How does a protein hold on to a surface where oily and charged side chains lie side by side? Covering a hydrocarbon patch is usually favorable, but covering a polar group costs it its water, and something has to make up the loss. That is the problem posed by our target, a bacterial DUF4177 domain-containing protein, at a site made of helix, strand and loop.

The target's sequence is: MDYQTKTVHLSQKFEDIQNNDRELTAVLNAFASKGYRLDKIVPDERFVSDRDAKKVFVMIFKRETEGPA

The binder is a nanobody, which starts as: DVQLVESGGGLVQPGGSLRLSCAASESISSIALLAWYRQGPGEQRELVAVIYLPGETQYADSVKGRFTISRDNAKNMVYLLMSNLRPEDTAVYYCNRPFGGPWGQGTQVTVSS

Predicted structure:
């Protein structure tokens, strides 16, 4: 099993929802093209701030590999 | 395109609650964003609530604190829990994606004494 992570920043502004959708979809598709599937998404508690109008998440992707025999 | 079917609307008194449901024809577990919209009489359709795949939510100022969007990826369902309803919440409610296909029929919510 092979894992990769990607940190994403999501704007909390209503005007940015289409950009958020586009960004997340691009990440999902980029990893899918390499054989990864999304395993889980977790918040990064270190960077939660209302003043920045963004929240931070870590996307965790996994891929089946040929393991050692 | 995923087909989204709204239900759960009805007539309710001011201050009341309703839960709207949105059933998807396909898996929503890979759909980054789902949203509820509404269109009041003689008005343009407006965005009400958004839920992202990570579970993060956003709301229009007019409904913040009163409405709750949620998603159940296992059941392919999106919900809108509406509480403390006001006459100005009267509208046809729609579930869709920001770049989604044709709108469904929606579900009518009427808040009247």

Nothing here is measured at the bench: all structures and effects on binding are computed. Residues are numbered sequentially along each chain, without an antibody numbering scheme. Every substitution is in the nanobody, and each design is compared with the baseline, the best design so far.

We begin with Tyr52 to Glu, in CDR2. The starting nanobody has no reliable placement on the target, so we cannot say what this tyrosine touches. Predicted affinity is lower. With an acid in place of the ring, the placement is still uncertain, and there are no contacts to explain the result.

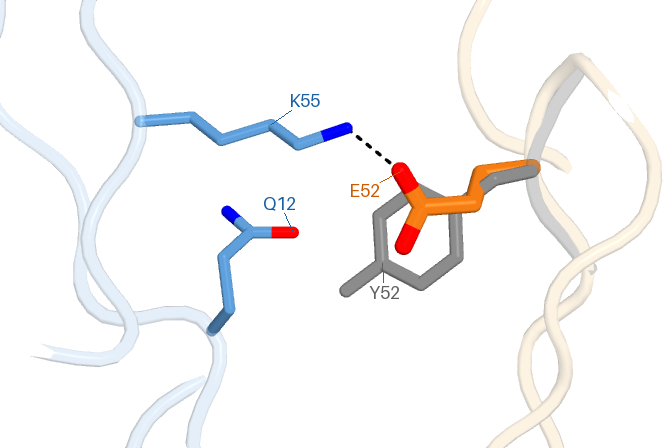
Tyr52 to Glu near the target's Gln12 and Lys55, with the old binder laid onto the new pose, the old side chain gray, the new one orange and target residues blue. These views use one predicted model apiece and draw its polar contacts as dashes; the description keeps to bonds found in a majority of the models.

The next design pairs Tyr52 to Asp with Leu53 to Asp, again at residues with no established partners. Predicted affinity falls. No dependable pose emerges, and we cannot divide the effect between the two acids. The starting sequence remains the baseline.

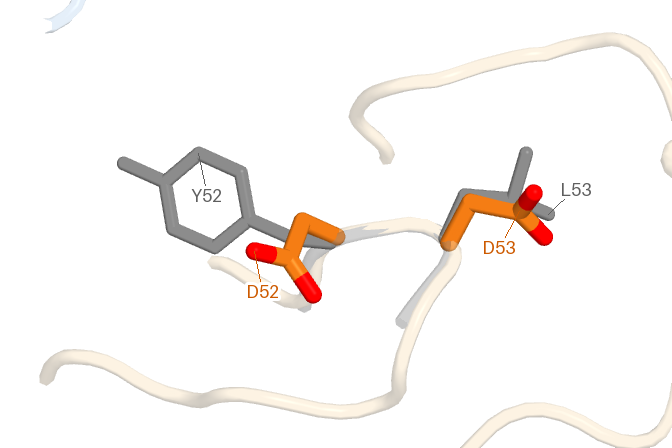
Tyr52 to Asp and Leu53 to Asp, with the old binder laid onto the new pose and no target residue close enough to draw.

Now take Tyr59 to Met in CDR2 together with Phe99 to Tyr in CDR3, neither of which has known contacts beforehand. Predicted affinity is far higher, and both substitutions enter the baseline. We now have a pose to read. Met59 only grazes the target's Phe14, while Tyr99 lies against the target's Gln18, Asp21 and Arg22, with a backbone hydrogen bond to Asp21. A tyrosine plausibly suits that polar stretch of helix, but since the changes arrive together, neither can claim the gain.

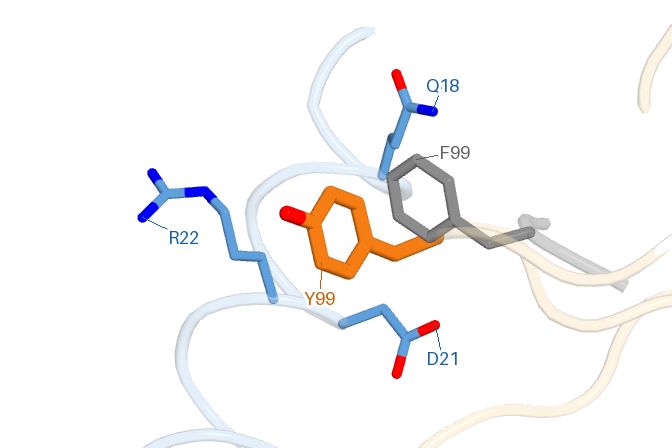
Phe99 to Tyr, with the target's Gln18, Asp21 and Arg22.

We return to CDR2 for Tyr52 to Phe. In the baseline, this tyrosine hydrogen-bonds to the target's Asn20 and rests against its Leu24, Lys55 and Phe57. The substitution leaves predicted affinity far lower, and the pose is no longer trustworthy. Only a hydroxyl has been removed, which suggests that its bond to Asn20 helps fix the nanobody in place.

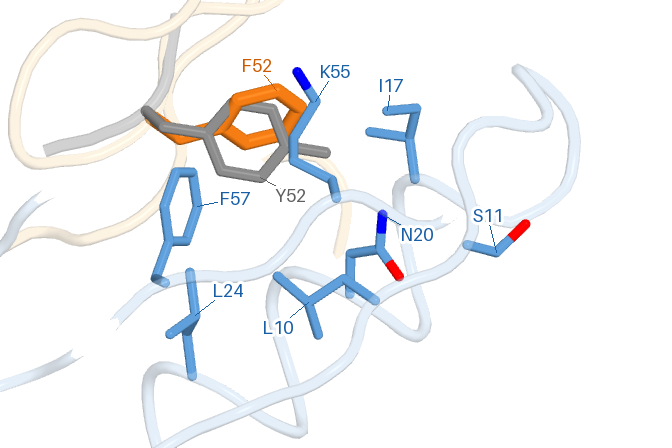
Tyr52 to Phe, laid onto the earlier pose, among target residues including Asn20, Leu24, Lys55 and Phe57.

Consider Glu56 to Leu with Gln58 to Leu, both in CDR2. Glu56 touches the target's Pro43 and Phe57, close to the like charge of its Glu45. Gln58 hydrogen-bonds to the target's backbone at Gln12 and contacts its Phe14 and Lys55. For this pair, predicted affinity is much lower.

Leu56 does find the target's Leu10, Leu24, Ile41 and Phe57, and Leu58 sits against its Gln12 and Phe14, but leucine cannot make the hydrogen bond. Elsewhere, the binder's Tyr52 gains packing with the target's Asn20 and Asp21, while the binder's Ala32, Leu47 and Leu53 lose the target's Leu24, Ile17 and Leu38, respectively. The missing bond and rearranged packing may outweigh the new hydrophobic contacts.

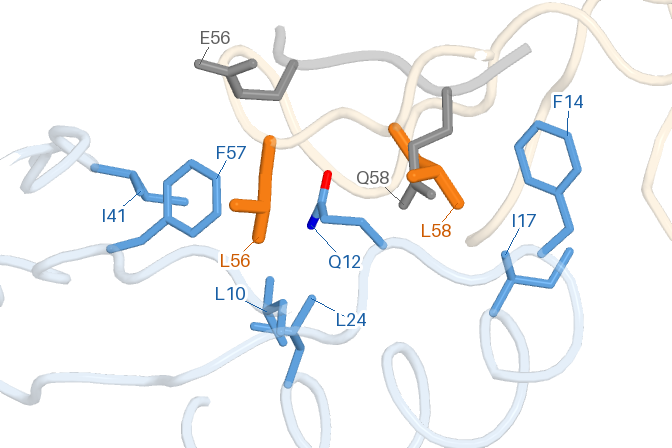
Glu56 to Leu and Gln58 to Leu, with target residues including Leu10, Gln12, Phe14, Ile41 and Phe57.

Next is Val50 to Met, at a CDR2 residue that sits against the target's Ile17. Predicted affinity drops sharply. The nanobody adopts a different pose, in which Met50 meets the target's Leu38. Both side chains are hydrophobic, so the likely trouble is shape: methionine may be too long for the space beside Ile17.

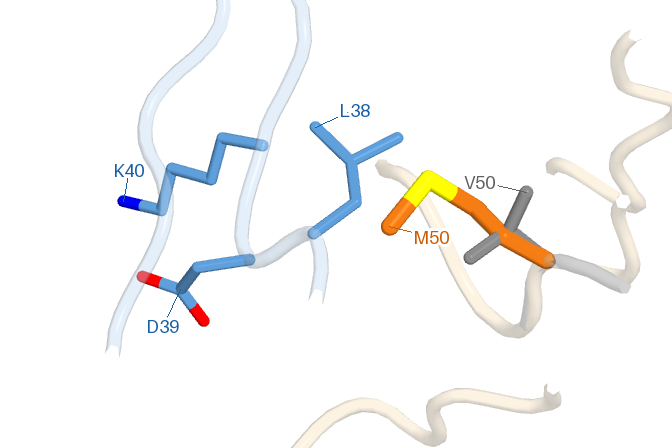
Val50 to Met, with the old binder laid onto the new pose, beside the target's Leu38, Asp39 and Lys40.

What about Glu56 to Trp? The glutamate, remember, touches the target's Pro43 and Phe57 and lies near its Glu45. Predicted affinity is higher, and Trp56 joins the baseline. The indole spreads across the target's Gln12, Lys55 and Phe57, and the binder's Gln58 picks up the target's Ile17. A broad ring probably suits both the aromatic neighbor and the hydrocarbon stems of the polar ones. Relief of charge repulsion may help too, although removing the acid was not enough in the double leucine design.

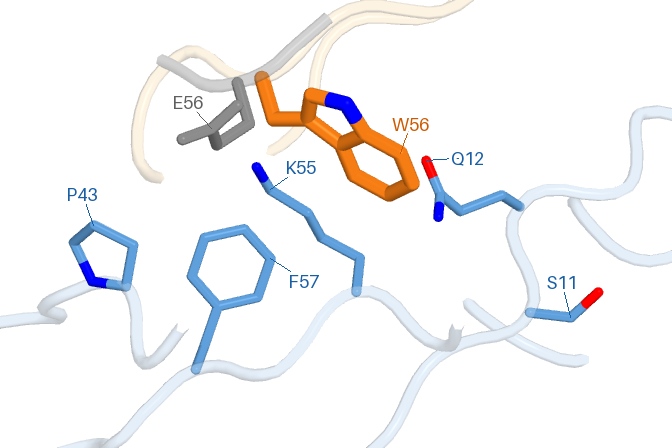
Glu56 to Trp, with target residues including Gln12, Pro43, Lys55 and Phe57.

Nearby in CDR2 comes Pro54 to Met, where the proline contacts the target's Ile41 and Phe57. Predicted affinity rises, so Met54 is carried forward. It keeps the same partners, and the binder's Trp56 now also reaches the target's Leu10. A flexible hydrophobic side chain may fit these strand residues more closely, or losing proline's backbone constraint may let the loop settle.

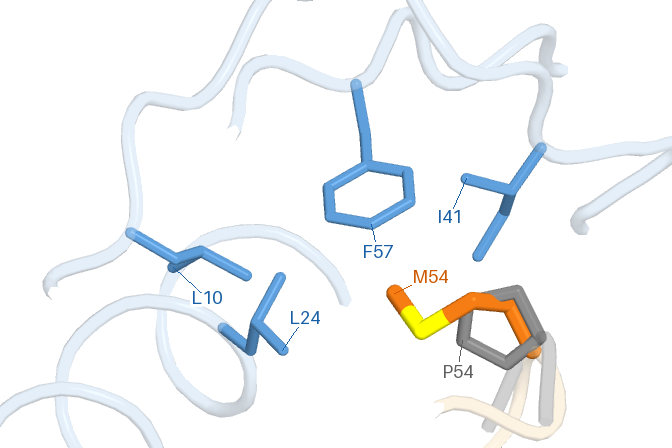
Pro54 to Met, with the target's Leu10, Leu24, Ile41 and Phe57.

Over in CDR3, we have Pro98 to Arg. This proline nestles against the target's Ile17 and Asp21 and makes a backbone hydrogen bond to its Gln18. The design comes out lower in predicted affinity. Arg98 merely brushes Asp21, and the binder's Tyr99 loses its own backbone bond to that residue. The proline seems to shape the loop for these interactions, and an opposite charge near the aspartate does not compensate.

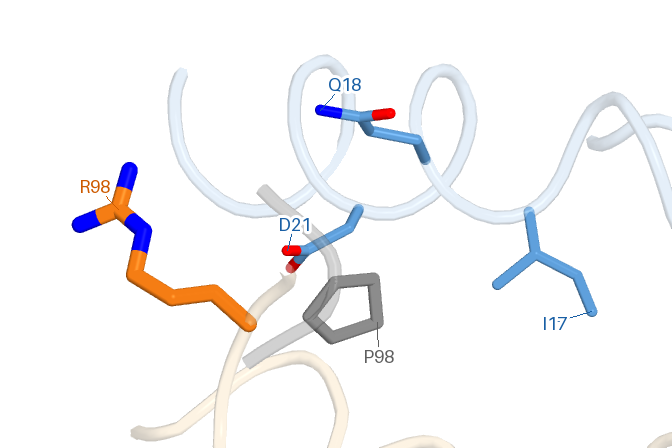
Pro98 to Arg, with the target's Ile17, Gln18 and Asp21.

In CDR1, Leu33 to Val shortens a side chain that leans on the target's Asp21. Predicted affinity is essentially unchanged, and the baseline keeps leucine. Valine maintains the contact, so the extra reach of leucine appears unnecessary.

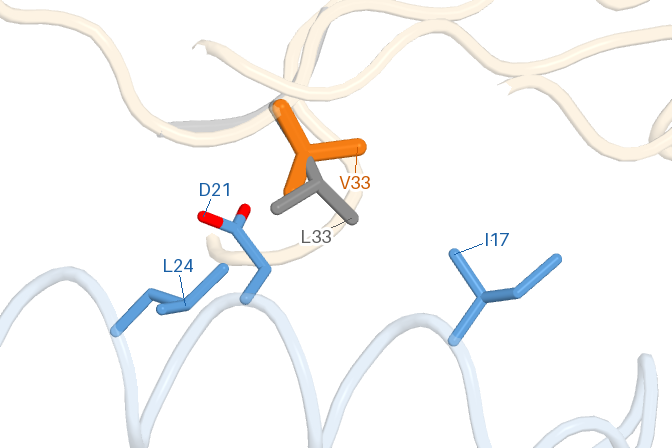
Leu33 to Val, with the target's Ile17, Asp21 and Leu24.

Now we combine Leu33 to Tyr with Leu53 to Arg. The first leucine touches the target's Asp21, and the second, in CDR2, touches its Ile41. Predicted affinity is far lower, and the nanobody loses its well-defined placement. The ring could crowd the helix, or the arginine could put a charge against a hydrophobic surface; this design cannot separate those possibilities.

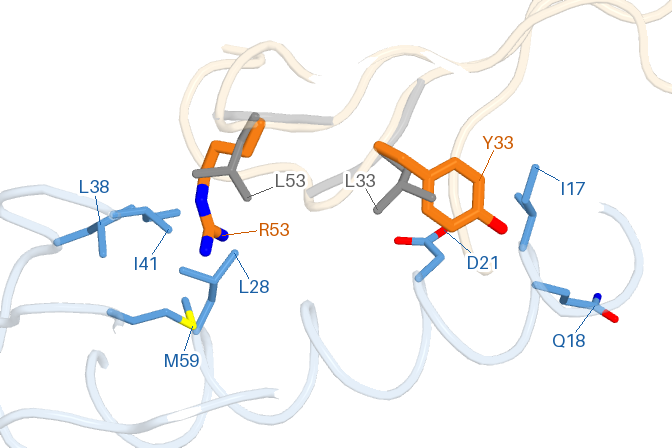
Leu33 to Tyr and Leu53 to Arg, laid onto the earlier pose, with target residues including Asp21, Leu38 and Ile41.

Arg97 to Gln removes a charge from CDR3, at a residue in only glancing contact with the target's Asp21 and Thr25. Predicted affinity stays about level, and the baseline stands. Gln97 still skims Asp21, suggesting that the positive charge contributes little here.

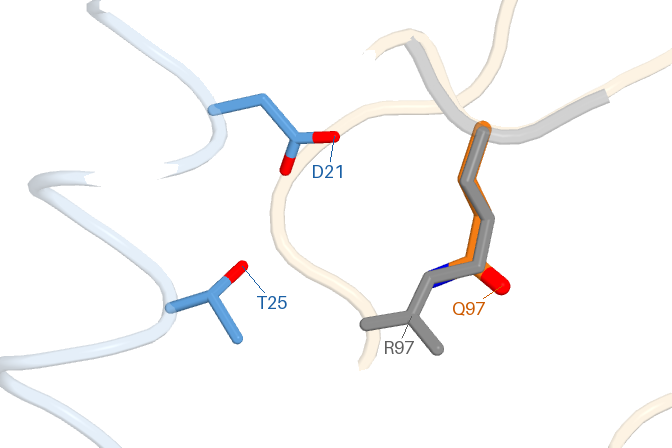
Arg97 to Gln, with the target's Asp21 and Thr25.

With Gln58 to Thr, we change the residue that hydrogen-bonds to the target's Gln12 backbone and now lies against its Phe14 and Ile17. The result is lower predicted affinity. Thr58 retains only Phe14. Threonine is polar but probably too short to reach the backbone, and leucine, tried here earlier, also lacked that bond. The position seems to need both length and a hydrogen-bonding tip.

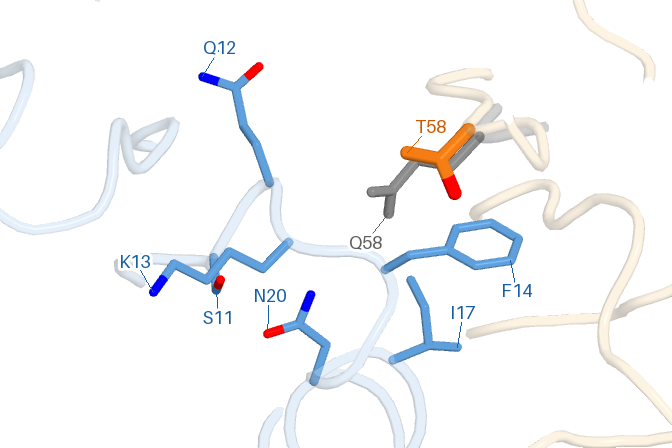
Gln58 to Thr, with target residues including Gln12, Phe14 and Ile17.

Another design joins Leu53 to Ala with Arg97 to Lys. The leucine rests on the target's Ile41, while the arginine lightly touches its Asp21 and Thr25. Predicted affinity falls a long way. Ala53 hardly reaches Ile41, and Lys97 has no persistent partner on the target. Lost hydrophobic packing is a plausible cause, but the lysine may share responsibility.

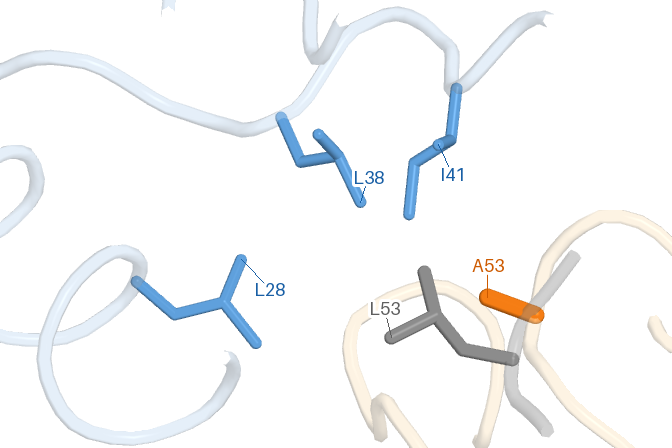
Leu53 to Ala, with the target's Leu28, Leu38 and Ile41.

Then there is Tyr99 to Arg. The tyrosine covers the target's Gln18, Asp21 and Arg22, with its backbone bond to Asp21. There is little change in predicted affinity, so tyrosine stays. Arg99 covers the same residues, with a salt bridge to Asp21 in place of the backbone bond. The trade appears even, perhaps because either long, polar-tipped side chain can lie along this helix.

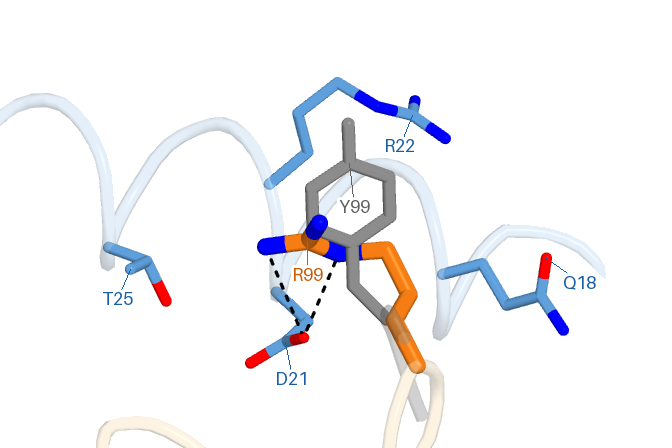
Tyr99 to Arg, with the target's Gln18, Asp21, Arg22 and Thr25.

Take Leu33 to Arg together with Tyr99 to Val. Both original residues contact the target's Asp21, and the tyrosine also meets its Gln18 and Arg22. Predicted affinity is much lower, with no reliable pose to inspect. Arginine may be too bulky at position 33, or valine too small to cover the helix from position 99, or both.

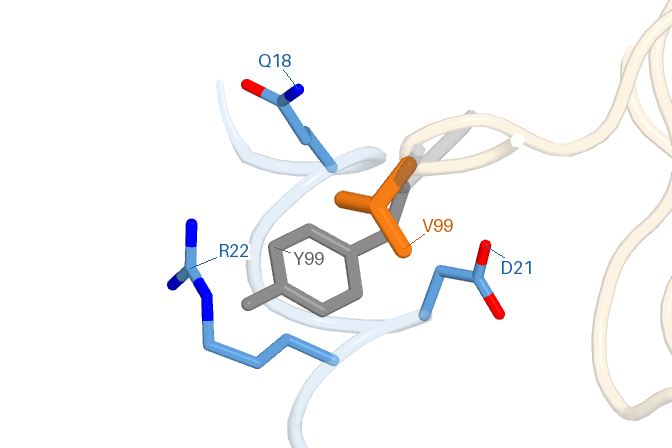
Tyr99 to Val, laid onto the earlier pose, with the target's Gln18, Asp21 and Arg22.

Val50 to Ser puts a small polar side chain where valine meets the target's Ile17. This brings a large drop in predicted affinity. Ser50 makes only faint contact with the target's Phe14 and Ile17, although the binder's Leu33 now reaches Ile17. Read alongside methionine, serine suggests that this spot needs a hydrophobic group of about valine's size.

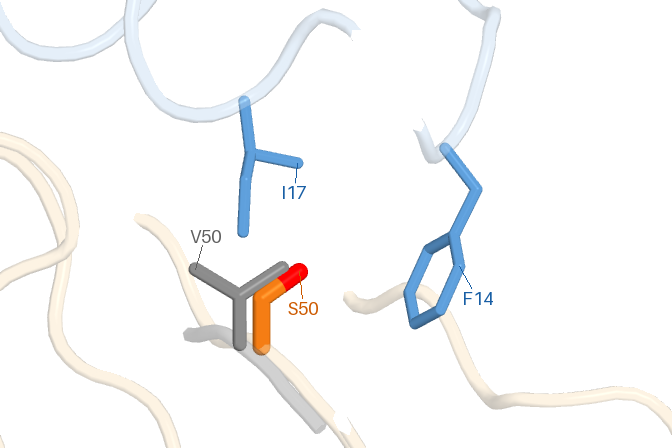
Val50 to Ser, with the target's Phe14 and Ile17.

Arg97 to Asn revisits the residue that skims the target's Asp21 and Thr25. Predicted affinity is lower. Asn97 holds no lasting contact with the target. Since neutral glutamine was tolerated, shorter reach or an effect on loop shape is a likelier explanation than charge, though such slight contacts cannot settle it.

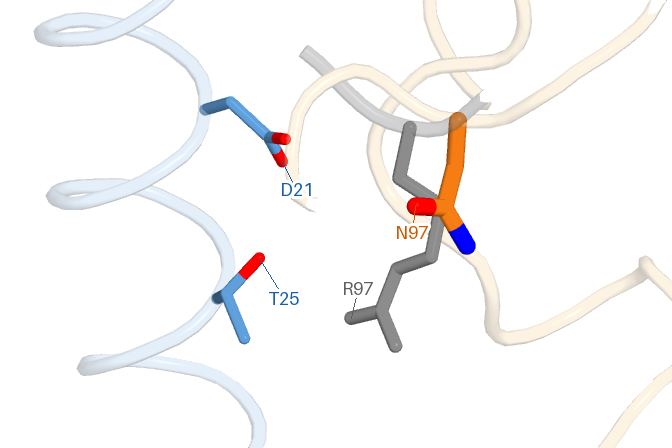
Arg97 to Asn, with the target's Asp21 and Thr25.

The best design overall therefore carries Pro54 to Met, Glu56 to Trp, Tyr59 to Met and Phe99 to Tyr. Its predicted affinity is far higher than the starting nanobody's, and its interface is modelled with confidence.

Its sequence is: DVQLVESGGGLVQPGGSLRLSCAASESISSIALLAWYRQGPGEQRELVAVIYLMGWTQMADSVKGRFTISRDNAKNMVYLLMSNLRPEDTAVYYCNRPYGGPWGQGTQVTVSS

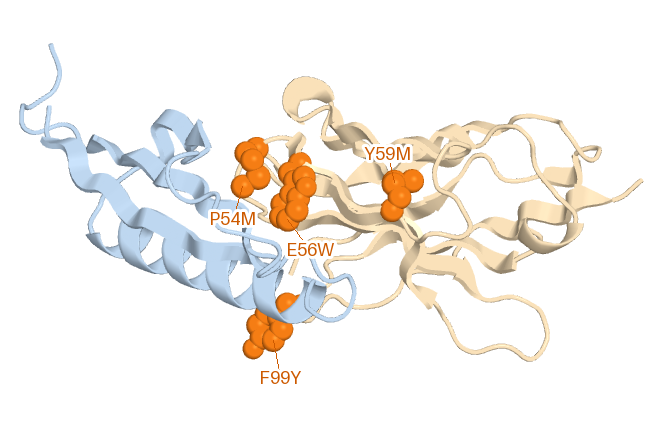
The whole final complex, with the target pale blue, the binder pale orange and the side chains that differ from the start as orange spheres.

So what does this target want from a binder? The predictions favor a CDR2 with closely fitted hydrophobic side chains: a compact Val50 against the target's Ile17, Met54 against its Ile41 and Phe57, and a broad Trp56 across its Leu10, Gln12, Lys55 and Phe57. Leu53 also covers the target's Ile41, though it was only ever changed in pairs. The framework's Leu47 and Ala60 add contact with the target's Phe14.

Within that packing, the predictions favor precisely placed hydrogen bonds, from the binder's Tyr52 to the target's Asn20 and from the binder's Gln58 to the target's Gln12 backbone. Along the target's helix, they favor a binder with Pro98, a long polar-tipped tyrosine or arginine at 99, leucine or valine at 33, and arginine or glutamine at 97.

What they suggest avoiding is a longer or a small polar residue at 50, loss of the hydroxyl at 52, and shortening at 58 or 97. Nor do they reward adding arginine simply because the target's Asp21 is nearby. On this surface, the modelled advantage goes to side chains that fill the available space while keeping the hydrogen bonds intact.